# Swapping residues in an antibody Fv against ribosomal protein S15

The starting design was an antibody Fv modelled against 30S ribosomal protein S15 from Halobacteria, its heavy chain lying mostly across helices and its light chain mostly along loops. All structures and binding effects here were computed, not measured.

Target: MEERVVELAEAGHSPSEIGVKLRDEGVNGTPVPDVSLATGKKVTEILEEHDAEPELPEDLRNLMERAVRLREHMDENPGDHQNKRALQNSEAKIRRLVDYYRGDELDETFTYSYDAAVDLLE

Starting Fv: VH: QVQLQQSGPEDVKPGASVKISCKASGYSFDIDDFLWNWVKQSPGKGLEWLAHIVFGEFALYNPSLKSRATLTVDKSSSTVYLELRSLTSEDSSVYYCARLYLGSSDVYVYYWGQGTTVTVSS VL: DIVMTQTPSSLPVSLGDQASISCRSSQSYRRRGVKPSLEWYLQKPGQSPKLLIYKVSNRASGVPDRFSGSGSGTDFTLKISRVEAEDLGIYYCFQLLRNLATFGAGTKLELK

Computed backbone of the complex, before any changes:
């Protein structure tokens, strides 16, 4: 189980994608619907223990954290035009930096979204 | 047409700090579209990547710097700075800035500064 | 840590010779068949480095077609089909992977 998790991470899959692949493909043909239940550990904990955790580049991580904070603040304060424009600007920059990292630090099919950012920042 | 001008040579003692500047000329207001690299070249040795700052805000550092470096930006003057602290004789080198355009197209253009010599001597 | 090993460290040539420079990454660069961001630079004496090749095989603007890059996995090659005097200097490969950008140690292309 843990060896398969590490193999998928080394193949460039995010912790979220690893969970999905284990559900769909399983280990030795046996589906794993919940890695945490099967192992007692989260995918991220398994990866950390094996020095195989995927890392966002720190510059991209920090930019994504800003966008997530702006989005969450806007959910609490509807109609804040200044934060809406700041969010749009941050998301445009994220997409440009993702293009720079795609194929190397990021999977070549990676596409930015709020859900992707929350998932990777966890 | 675009030139990167770096600050002049520095002669300092061990334990001191230096702050090297890199200024773009020929165009105004471009600093947010670029990834700015800093590269070191020790006498008789090859090139070593030190750090970059993207969109004038988000930095990534080589761990070999051991948190001794800080990149900053002055957007009003289109100037990027590298500050190195706690200098030793091993920091005696030529320091280059280099700029990569991060656009939406597949354009891969680097411009390099002329280099700044830092000499650390007892 | 990624180590980029360049060979040879020095390459004596006559003008008009073909030259070949190798760069090898200590780890597999590509996991899923996408071209890595491997670059080649030339630094002439007293000058800043200049980009020659990006993404393994793409020539930068203004770079003559006598320069070509190739390779995959961990092994990459820069070839010069006919060396001219302006090609002399030190060649570096460069790779960005896992939050670390790394140059090779360099190959000095020099006259015999």
């Amino acid at each position: 189980m843990e060896e398969r998790v590490v193999e998928l991470a080394e193949a460039g899959h995010s912790p979220s994608e690893i969970g999905v692949k284990l559900r769909d493909e399983g280990v030795n043909g046996t589906p794993v619907p919940d890695v945490s239940l099967a192992t007692g550990k989260k995918v991220t904990e398994i990866l950390e223990e094996h020095d195989a955790e995927p890392e966002l580049p720190e510059d991209l991580r920090n930019l994504m954290e800003r966008a997530v904070r702006l989005r969450e603040h806007m959910d609490e304060n509807p109609g804040d035009h200044q934060n809406k424009r700041a969010l749009q600007n941050s998301e445009a920059k994220i997409r440009r930096l993702v293009d720079y990292y795609r194929g190397d630090e990021l999977d070549e099919t990676f596409t930015y979204s709020y859900d992707a950012a929350v998932d990777l920042l966890e | 047409q675009v030139q990167l001008q770096q600050s002049g040579p520095e002669d300092v003692k061990p334990g001191a700090s230096v702050k090297i500047s890199c200024k773009a000329s020929g165009y105004s207001f471009d600093i947010d579209d670029f990834l700015w690299n800093w590269v070191k070249q020790s006498p008789g040795k090859g090139l070593e990547w030190l750090a970059h700052i993207v969109f004038g805000e988000f930095a990534l550092y080589n761990p070999s710097l051991k948190s001794r470096a800080t990149l900053t930006v002055d957007k009003s003057s289109s100037t990027v700075y590298l500050e190195l602290r706690s200098l030793t004789s091993e920091d005696s080198s030529v320091y280059y800035c280099a700029r990569l355009y991060l656009g939406s197209s597949d354009v891969y253009v680097y411009y390099w500064g002329q280099g700044t010599t830092v000499t650390v001597s007892s | 840590d990624i180590v980029m090993t360049q060979t040879p460290s020095s390459l004596p040539v006559s003008l008009g010779d073909q030259a070949s420079i190798s760069c090898r990454s200590s780890q597999s660069y590509r996991r899923r068949g996408v071209k890595p961001s491997l670059e080649w630079y030339l630094q002439k004496p007293g000058q800043s480095p200049k980009l020659l090749i990006y993404k393994v095989s793409n020539r930068a603007s203004g770079v003559p077609d006598r320069f070509s890059g190739s390779g995959s996995g961990t092994d990459f090659t820069l070839k010069i089909s006919r060396v001219e005097a302006e090609d002399l200097g030190i060649y570096y490969c460069f790779q960005l992977l896992r939050n670390l950008a790394t140059f090779g140690a360099g190959t000095k292309l020099e006259l015999k």

H: and L: mark heavy- and light-chain residues, numbered sequentially along each chain; residues without a prefix are the target's.

In CDR-H2, H:F55 lay against L63, K93, R96 and L97, with H:F58 nearby and H:H52 hydrogen-bonded to D59. H:D33 and H:E57 formed salt bridges with R96 and R66. H:L35, H:L100, H:L102 and L:L96 gathered around Y100, while CDR-L1 and CDR-L3 met the acidic loop at D104 and E105.

## Step 1

The first swaps were L:R32K + L:L96K. L:R32 in CDR-L1 only grazed A11, while L:L96 in CDR-L3 rested on Y100 and Y101.

For this variant, binding probably improved, and it became the running best. L:K96 kept Y100 but left Y101, L:K32 had no stable contact, and the L:L97 backbone gained a hydrogen bond to E105. L:R31 let go of A9 and E10. A lysine plausibly suited the acidic loop nearby, though neither swap was tested alone.

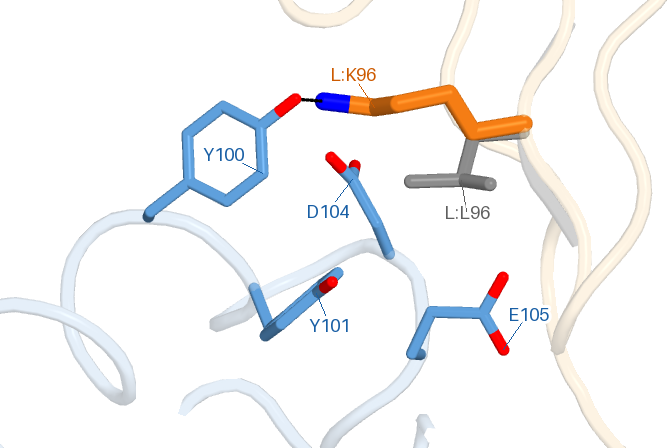
L:L96K near target Y100, Y101, D104 and E105, with the old side chain gray, the new one orange and the target's residues blue. Throughout, dashed lines are the polar contacts of just the one model drawn; only those that persist from model to model count as bonds in the text.

## Step 2

Next came H:F55Q + H:Y108L + L:V34Y. H:F55 sat against L63, K93, R96 and L97; H:Y108 brushed Y100, and L:V34 brushed D104.

One would expect this variant to bind much more weakly than the running best, and it was dropped. It had no reliable placement on the target, so its contacts could not be read. Putting a polar amide on a greasy patch was one suspect among the swaps.

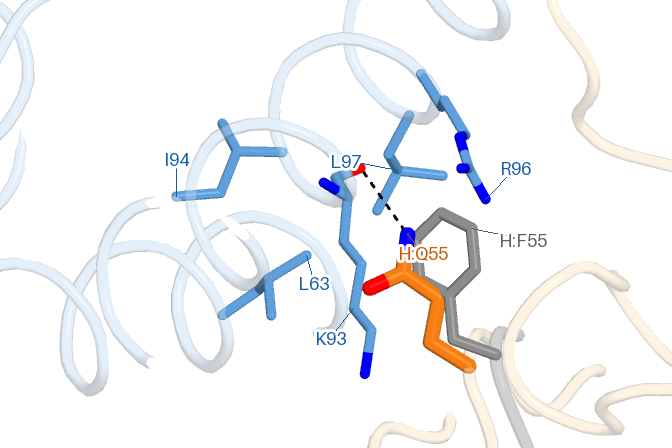
H:F55Q with target L63, K93, I94, R96 and L97.

## Step 3

H:F55P + H:F58Y + H:L102R changed the same phenylalanine, its neighbour lying on D59, N62, L63 and R66, and a CDR-H3 leucine touching Y100.

The predicted change in binding was a large decrease, and the running best stood. Again, no trustworthy pose emerged. Proline may have both removed packing and bent CDR-H2, but the added hydroxyl or charge could also have hurt.

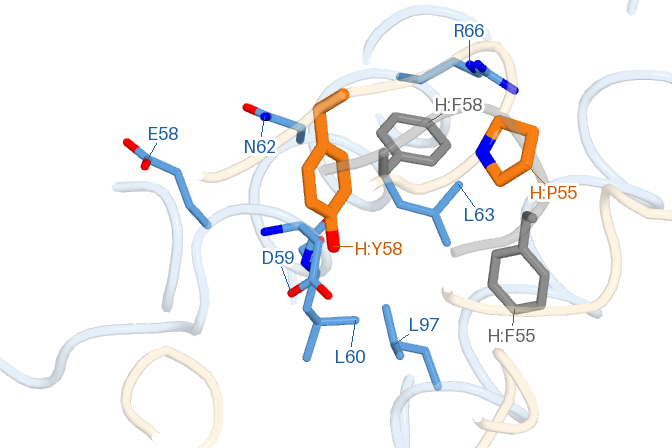
H:F55P + H:F58Y laid onto the earlier pose, near target D59, N62, L63, R66 and L97.

## Step 4

H:F55Q + L:Y29N replaced the ring over L63 and L97, along with a CDR-L1 tyrosine that had no lasting contact in the running best.

The modelled interaction suffered badly, with the binder's position left uncertain, and the pair was discarded. H:F55 was never changed alone, but its loss was common to steps 2, 3 and 4, suggesting that it anchored the interface.

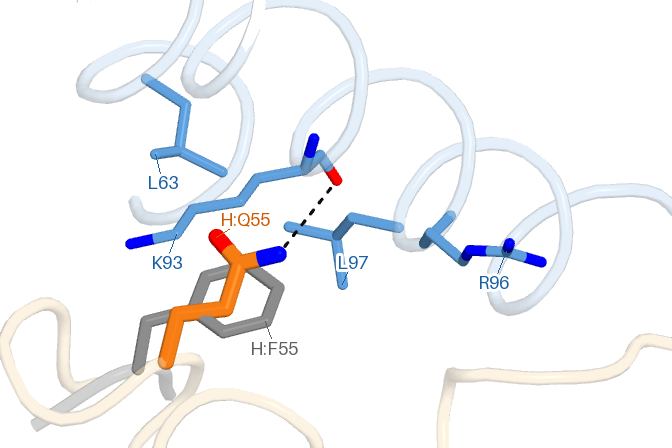
H:F55Q beside target L63, K93, R96 and L97.

## Step 5

L:G33S added a small side chain at a CDR-L1 position that did not hold the target.

The prediction classed it as affinity-neutral, and it was not kept. L:S33 hydrogen-bonded to D107, and packing appeared between H:L60 and D59, L:R31 and E10, and L:V34 and D104. A hydrogen bond at the rim may have been worth little more than the water it displaced.

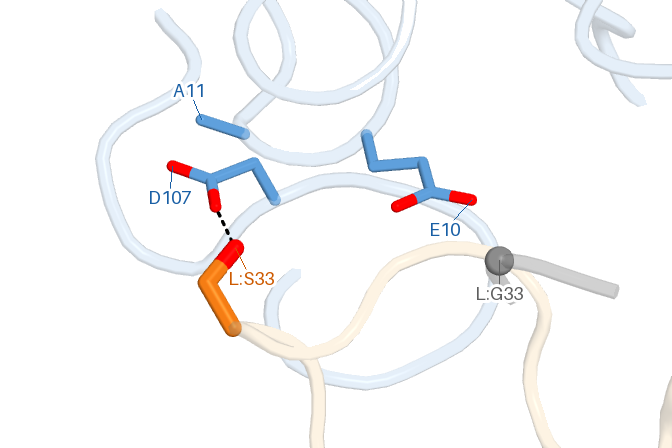
L:G33S near target E10, A11 and D107.

## Step 6

H:G103W + L:K55R enlarged two marginal residues: H:G103 in CDR-H3 skimmed R96, and L:K55 in CDR-L2 skimmed D99 and R102.

Binding probably stayed about the same, so neither was retained. H:W103 leaned on K93 and R96, and L:R55 hydrogen-bonded to the R102 backbone. However, H:D32 lost a salt bridge with K93 and H:L102 left Y100, so gains and losses may have cancelled.

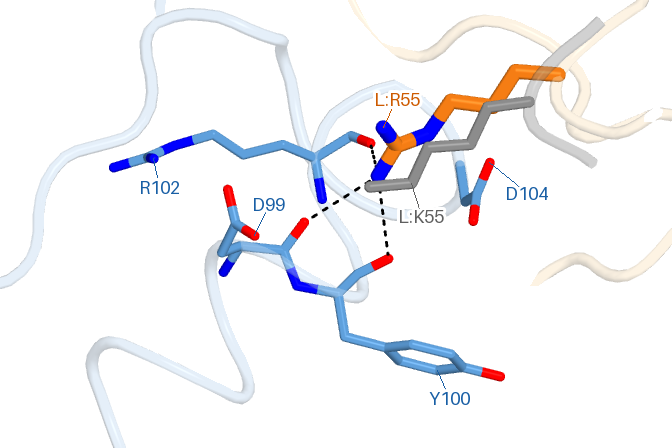
L:K55R with target D99, Y100, R102 and D104.

## Step 7

H:Y108R replaced a CDR-H3 tyrosine that only just reached Y100.

One would expect this variant to bind much more tightly, and it became the running best. H:R108 lay against Y100 and hydrogen-bonded to its backbone. Arginine's reach and hydrogen-bond donors likely suited the end of this helix, where backbone carbonyls tend to be exposed.

Elsewhere, L:K35 paired backbone to backbone with D104, L:R31 bonded to the E53 backbone, and H:L60 met D59. These came at the expense of the L:K96 contact with Y100 and the L:L97 bond to E105.

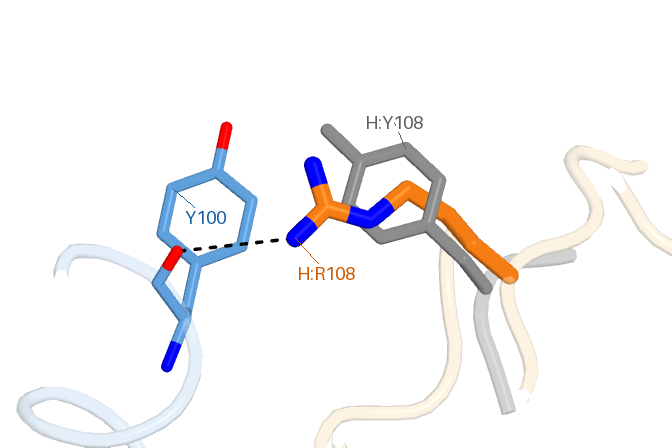
H:Y108R next to target Y100.

## Step 8

H:F29L trimmed a CDR-H1 residue with no regular target contact.

The predicted change in binding was essentially none, and the swap was set aside. The leucine also stayed clear of the target, though L:R31 picked up P54. Either hydrophobic side chain apparently served here.

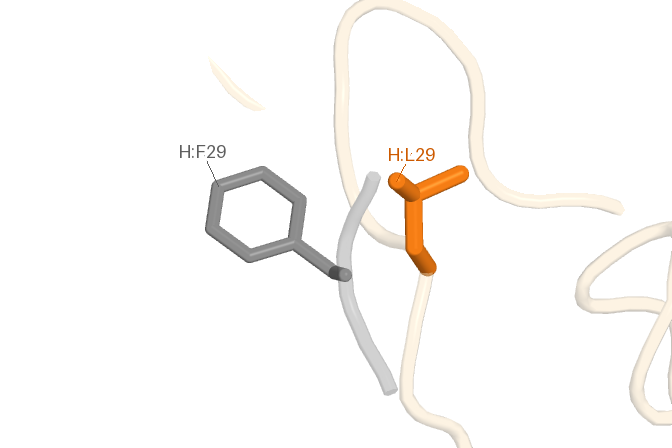
H:F29L, with no target residue close enough to draw.

## Step 9

This step combined H:R108M + L:Y29D + L:R98K. H:R108 held Y100, and L:Y29 was free of the target. L:R98 in CDR-L3 touched P57, bonded to the E55 backbone, and used its own backbone to bond to E105.

The computed interaction suffered, and the running best stayed. The pose shifted: H:M108 lost Y100, L:D29 remained unengaged, and L:K98 kept only the bond to E105. L:R31 and L:K35 lost their bonds to E53 and D104, despite some fresh light-chain packing. Losing both guanidinium groups was a likely cause, although adding an acid near an acidic target could have contributed.

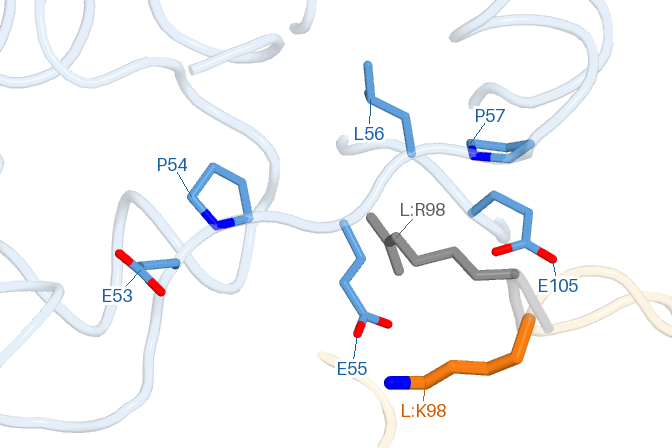
L:R98K among target E53, P54, E55, L56, P57 and E105.

## Step 10

H:L60T + H:V109T put threonine in place of a CDR-H2 leucine resting on E58 and D59, and of a CDR-H3 valine with no settled contact.

The variant was predicted to be strongly affinity-reducing and was dropped. H:T60 hardly reached E58 and D59, and H:T109 stayed off the target. L:R31, L:V34 and L:K35 all lost contacts, although H:E57 gained a salt bridge with K93 and L:S37 a bond to D104. Threonine may have been too small and polar at H:60, but an internal effect of H:V109T remained possible.

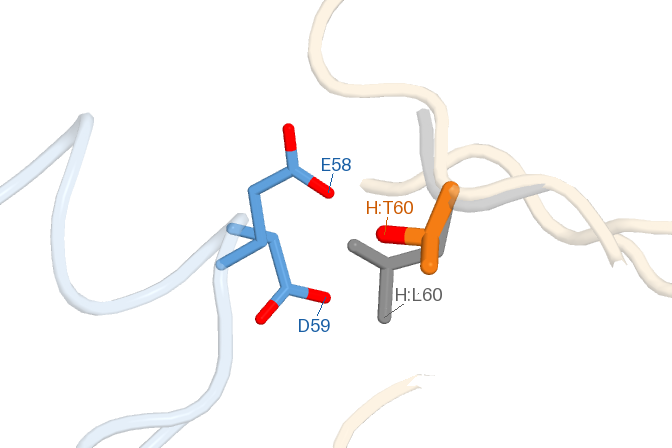
H:L60T facing target E58 and D59.

## Step 11

In H:F29L + H:L60I + H:V107P, only H:L60, on E58 and D59, had been in steady touch with the target.

Binding probably improved, and all three swaps entered the running best. H:I60 extended its packing to P57, while L:R98 gained contact with L56 and a salt bridge with E105. H:L29 and H:P107 did not engage the target. Since H:F29L had looked neutral alone, the likelier causes were isoleucine's fit or proline stiffening CDR-H3, which this step could not separate.

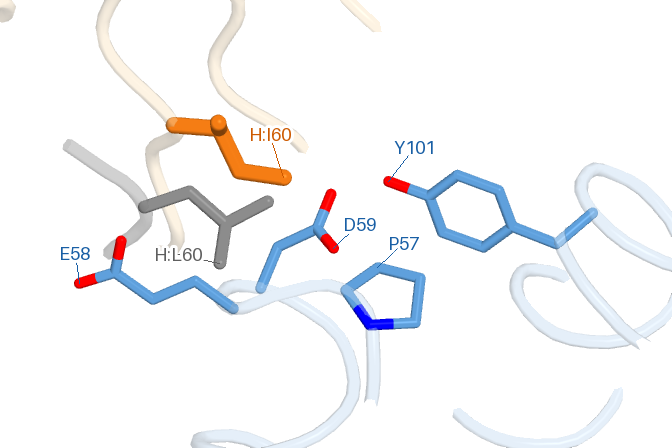
H:L60I with target P57, E58, D59 and Y101.

## Step 12

H:F34Y + H:Y101S altered a CDR-H1 phenylalanine with no persistent contact and a CDR-H3 tyrosine that grazed R96.

One would expect weaker binding than with the running best, so the pair was not kept. Neither new residue held the target, and L:R98 came away from L56 and P57. The local contacts did not explain this; a change in loop support was possible.

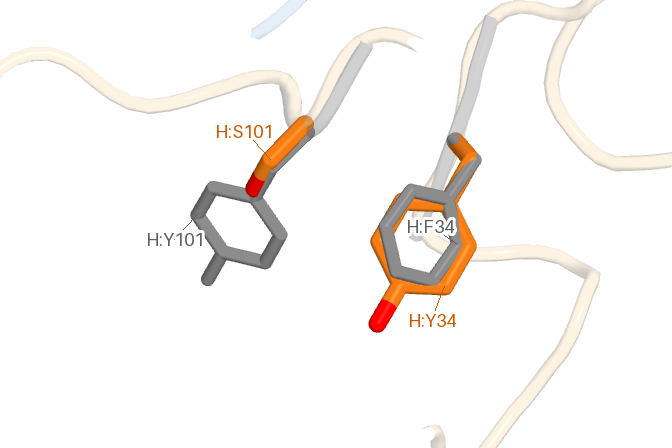
H:F34Y + H:Y101S, with no target residue near enough to show.

## Step 13

L:K96T replaced a lysine that by now formed a salt bridge with E105.

The predicted change in binding was a steep decrease, and the lysine stayed. L:T96 scarcely reached E105. L:K35 and L:R98 lost interactions with the same glutamate, and L:R98 also lost its bond to the E55 backbone, while L:K55 gained one to the D99 backbone. This single swap suggested that the long, positive side chain helped organize the contacts around E105.

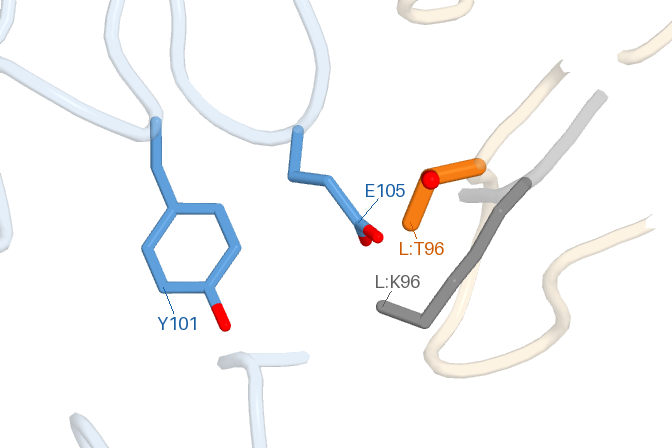
L:K96T near target Y101 and E105.

## Step 14

H:D106G + L:V56D removed an acid from CDR-H3 and added one to CDR-L2, both at positions without stable target contact.

The modelled interaction was essentially unaffected, and the running best stood. Neither new residue engaged the target, though L:K55 bonded to the D99 backbone. These positions were probably too peripheral to matter much.

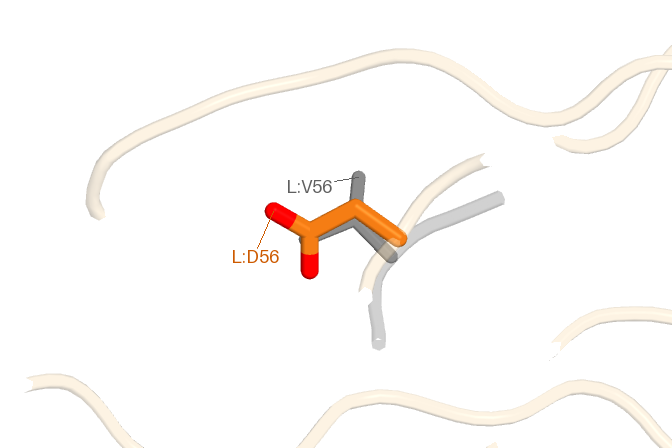
L:V56D, with no target residue within drawing range.

## Step 15

H:Y101S + H:D106G shrank two CDR-H3 residues, the tyrosine skimming R96 and the aspartate off the target.

The pair was classed as affinity-neutral in the prediction and was not adopted. Neither replacement made a steady contact. With H:Y101S tolerated here, H:F34Y became the likelier source of the decline in step 12, perhaps because its hydroxyl disturbed the antibody's own packing.

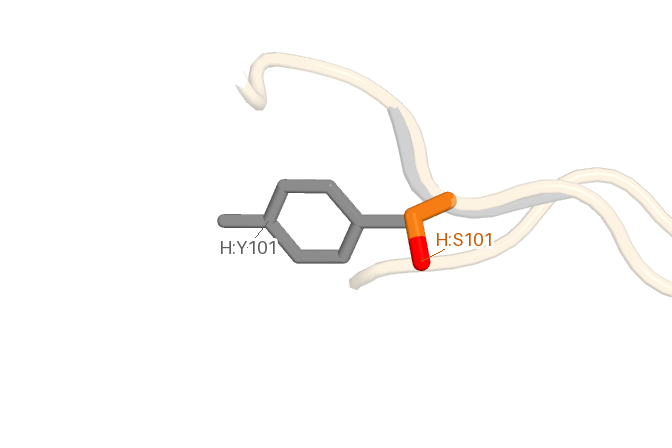
H:Y101S, with no target residue close enough to appear.

## Step 16

L:K35R + L:L97F came next. L:K35 in CDR-L1 lay against D104 and paired its backbone with those of D104 and E105; L:L97 rested on E105.

Binding probably remained much as before, and the running best was retained. Both new residues preserved those contacts, and L:R35 added a hydrogen bond to the G103 backbone. Backbone pairing depends little on side-chain identity, which may explain the tolerance.

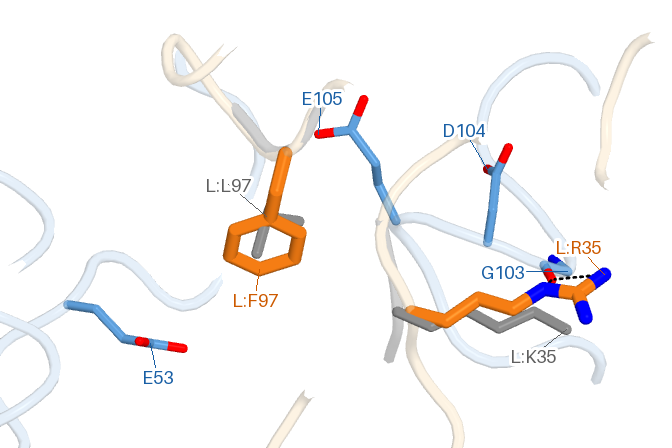
L:K35R + L:L97F with target E53, G103, D104 and E105.

## Step 17

L:L97S + L:R98Q changed the leucine on E105 and the arginine beside it, which lay along E55, L56 and P57 and formed salt bridges with both E55 and E105.

One would expect this variant to bind more weakly, and it was dropped. L:S97 made only glancing contact with E105, and L:Q98 kept just its backbone bond. L:K96 lost its salt bridge, and L:K35 loosened from the loop. As with lysine in step 9, glutamine seemed unable to span both target loops, though L:L97S may have shared the blame.

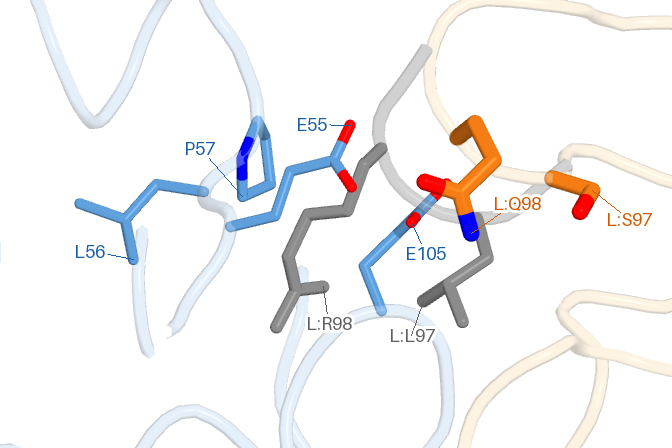
L:L97S + L:R98Q near target E55, L56, P57 and E105.

## The resulting design

The best design overall came from step 11 and carried H:F29L + H:L60I + H:V107P + H:Y108R + L:R32K + L:L96K. It was predicted to bind far better than the start, with a confidently modelled interface.

Final Fv: VH: QVQLQQSGPEDVKPGASVKISCKASGYSLDIDDFLWNWVKQSPGKGLEWLAHIVFGEFAIYNPSLKSRATLTVDKSSSTVYLELRSLTSEDSSVYYCARLYLGSSDPRVYYWGQGTTVTVSS VL: DIVMTQTPSSLPVSLGDQASISCRSSQSYRRKGVKPSLEWYLQKPGQSPKLLIYKVSNRASGVPDRFSGSGSGTDFTLKISRVEAEDLGIYYCFQKLRNLATFGAGTKLELK

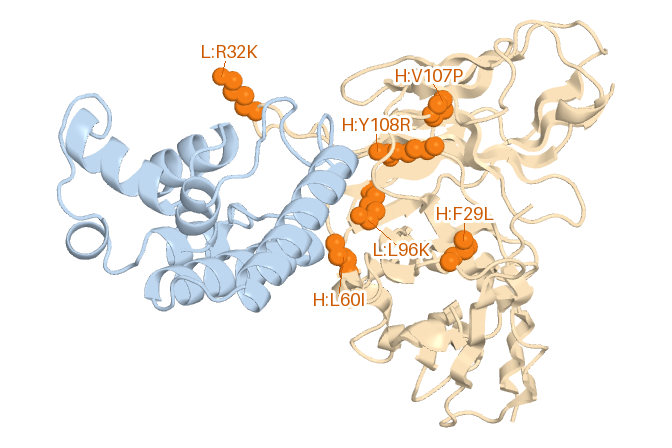
The whole final complex, with the target pale blue, the binder pale orange and the side chains that differ from the start as orange spheres.

## What this target wants from a binder

On the helices, the predictions favored hydrophobic packing edged with acids. H:F55 covered L63 and L97 beside H:F58, and a sizeable aliphatic residue at H:60 lay along P57 to D59. H:D32, H:D33 and H:E57 met K93, R96 and R66, although those pairs were never tested directly.

At Y100 and the acidic loops, they favored long, positive side chains. The clearest cases, each supported by a single swap, were arginine at H:108 for Y100 and its backbone, and lysine at L:96 for E105. Arginine at L:98 linked E55 and E105, while L:35 supplied backbone pairing with either lysine or arginine.

The predictions argued against shortening or neutralizing H:R108, L:K96 or L:R98 and, from combined swaps only, against losing the H:F55 ring, putting threonine at H:60 or adding a hydroxyl to H:F34. Extra contacts at the rim brought no clear predicted gain.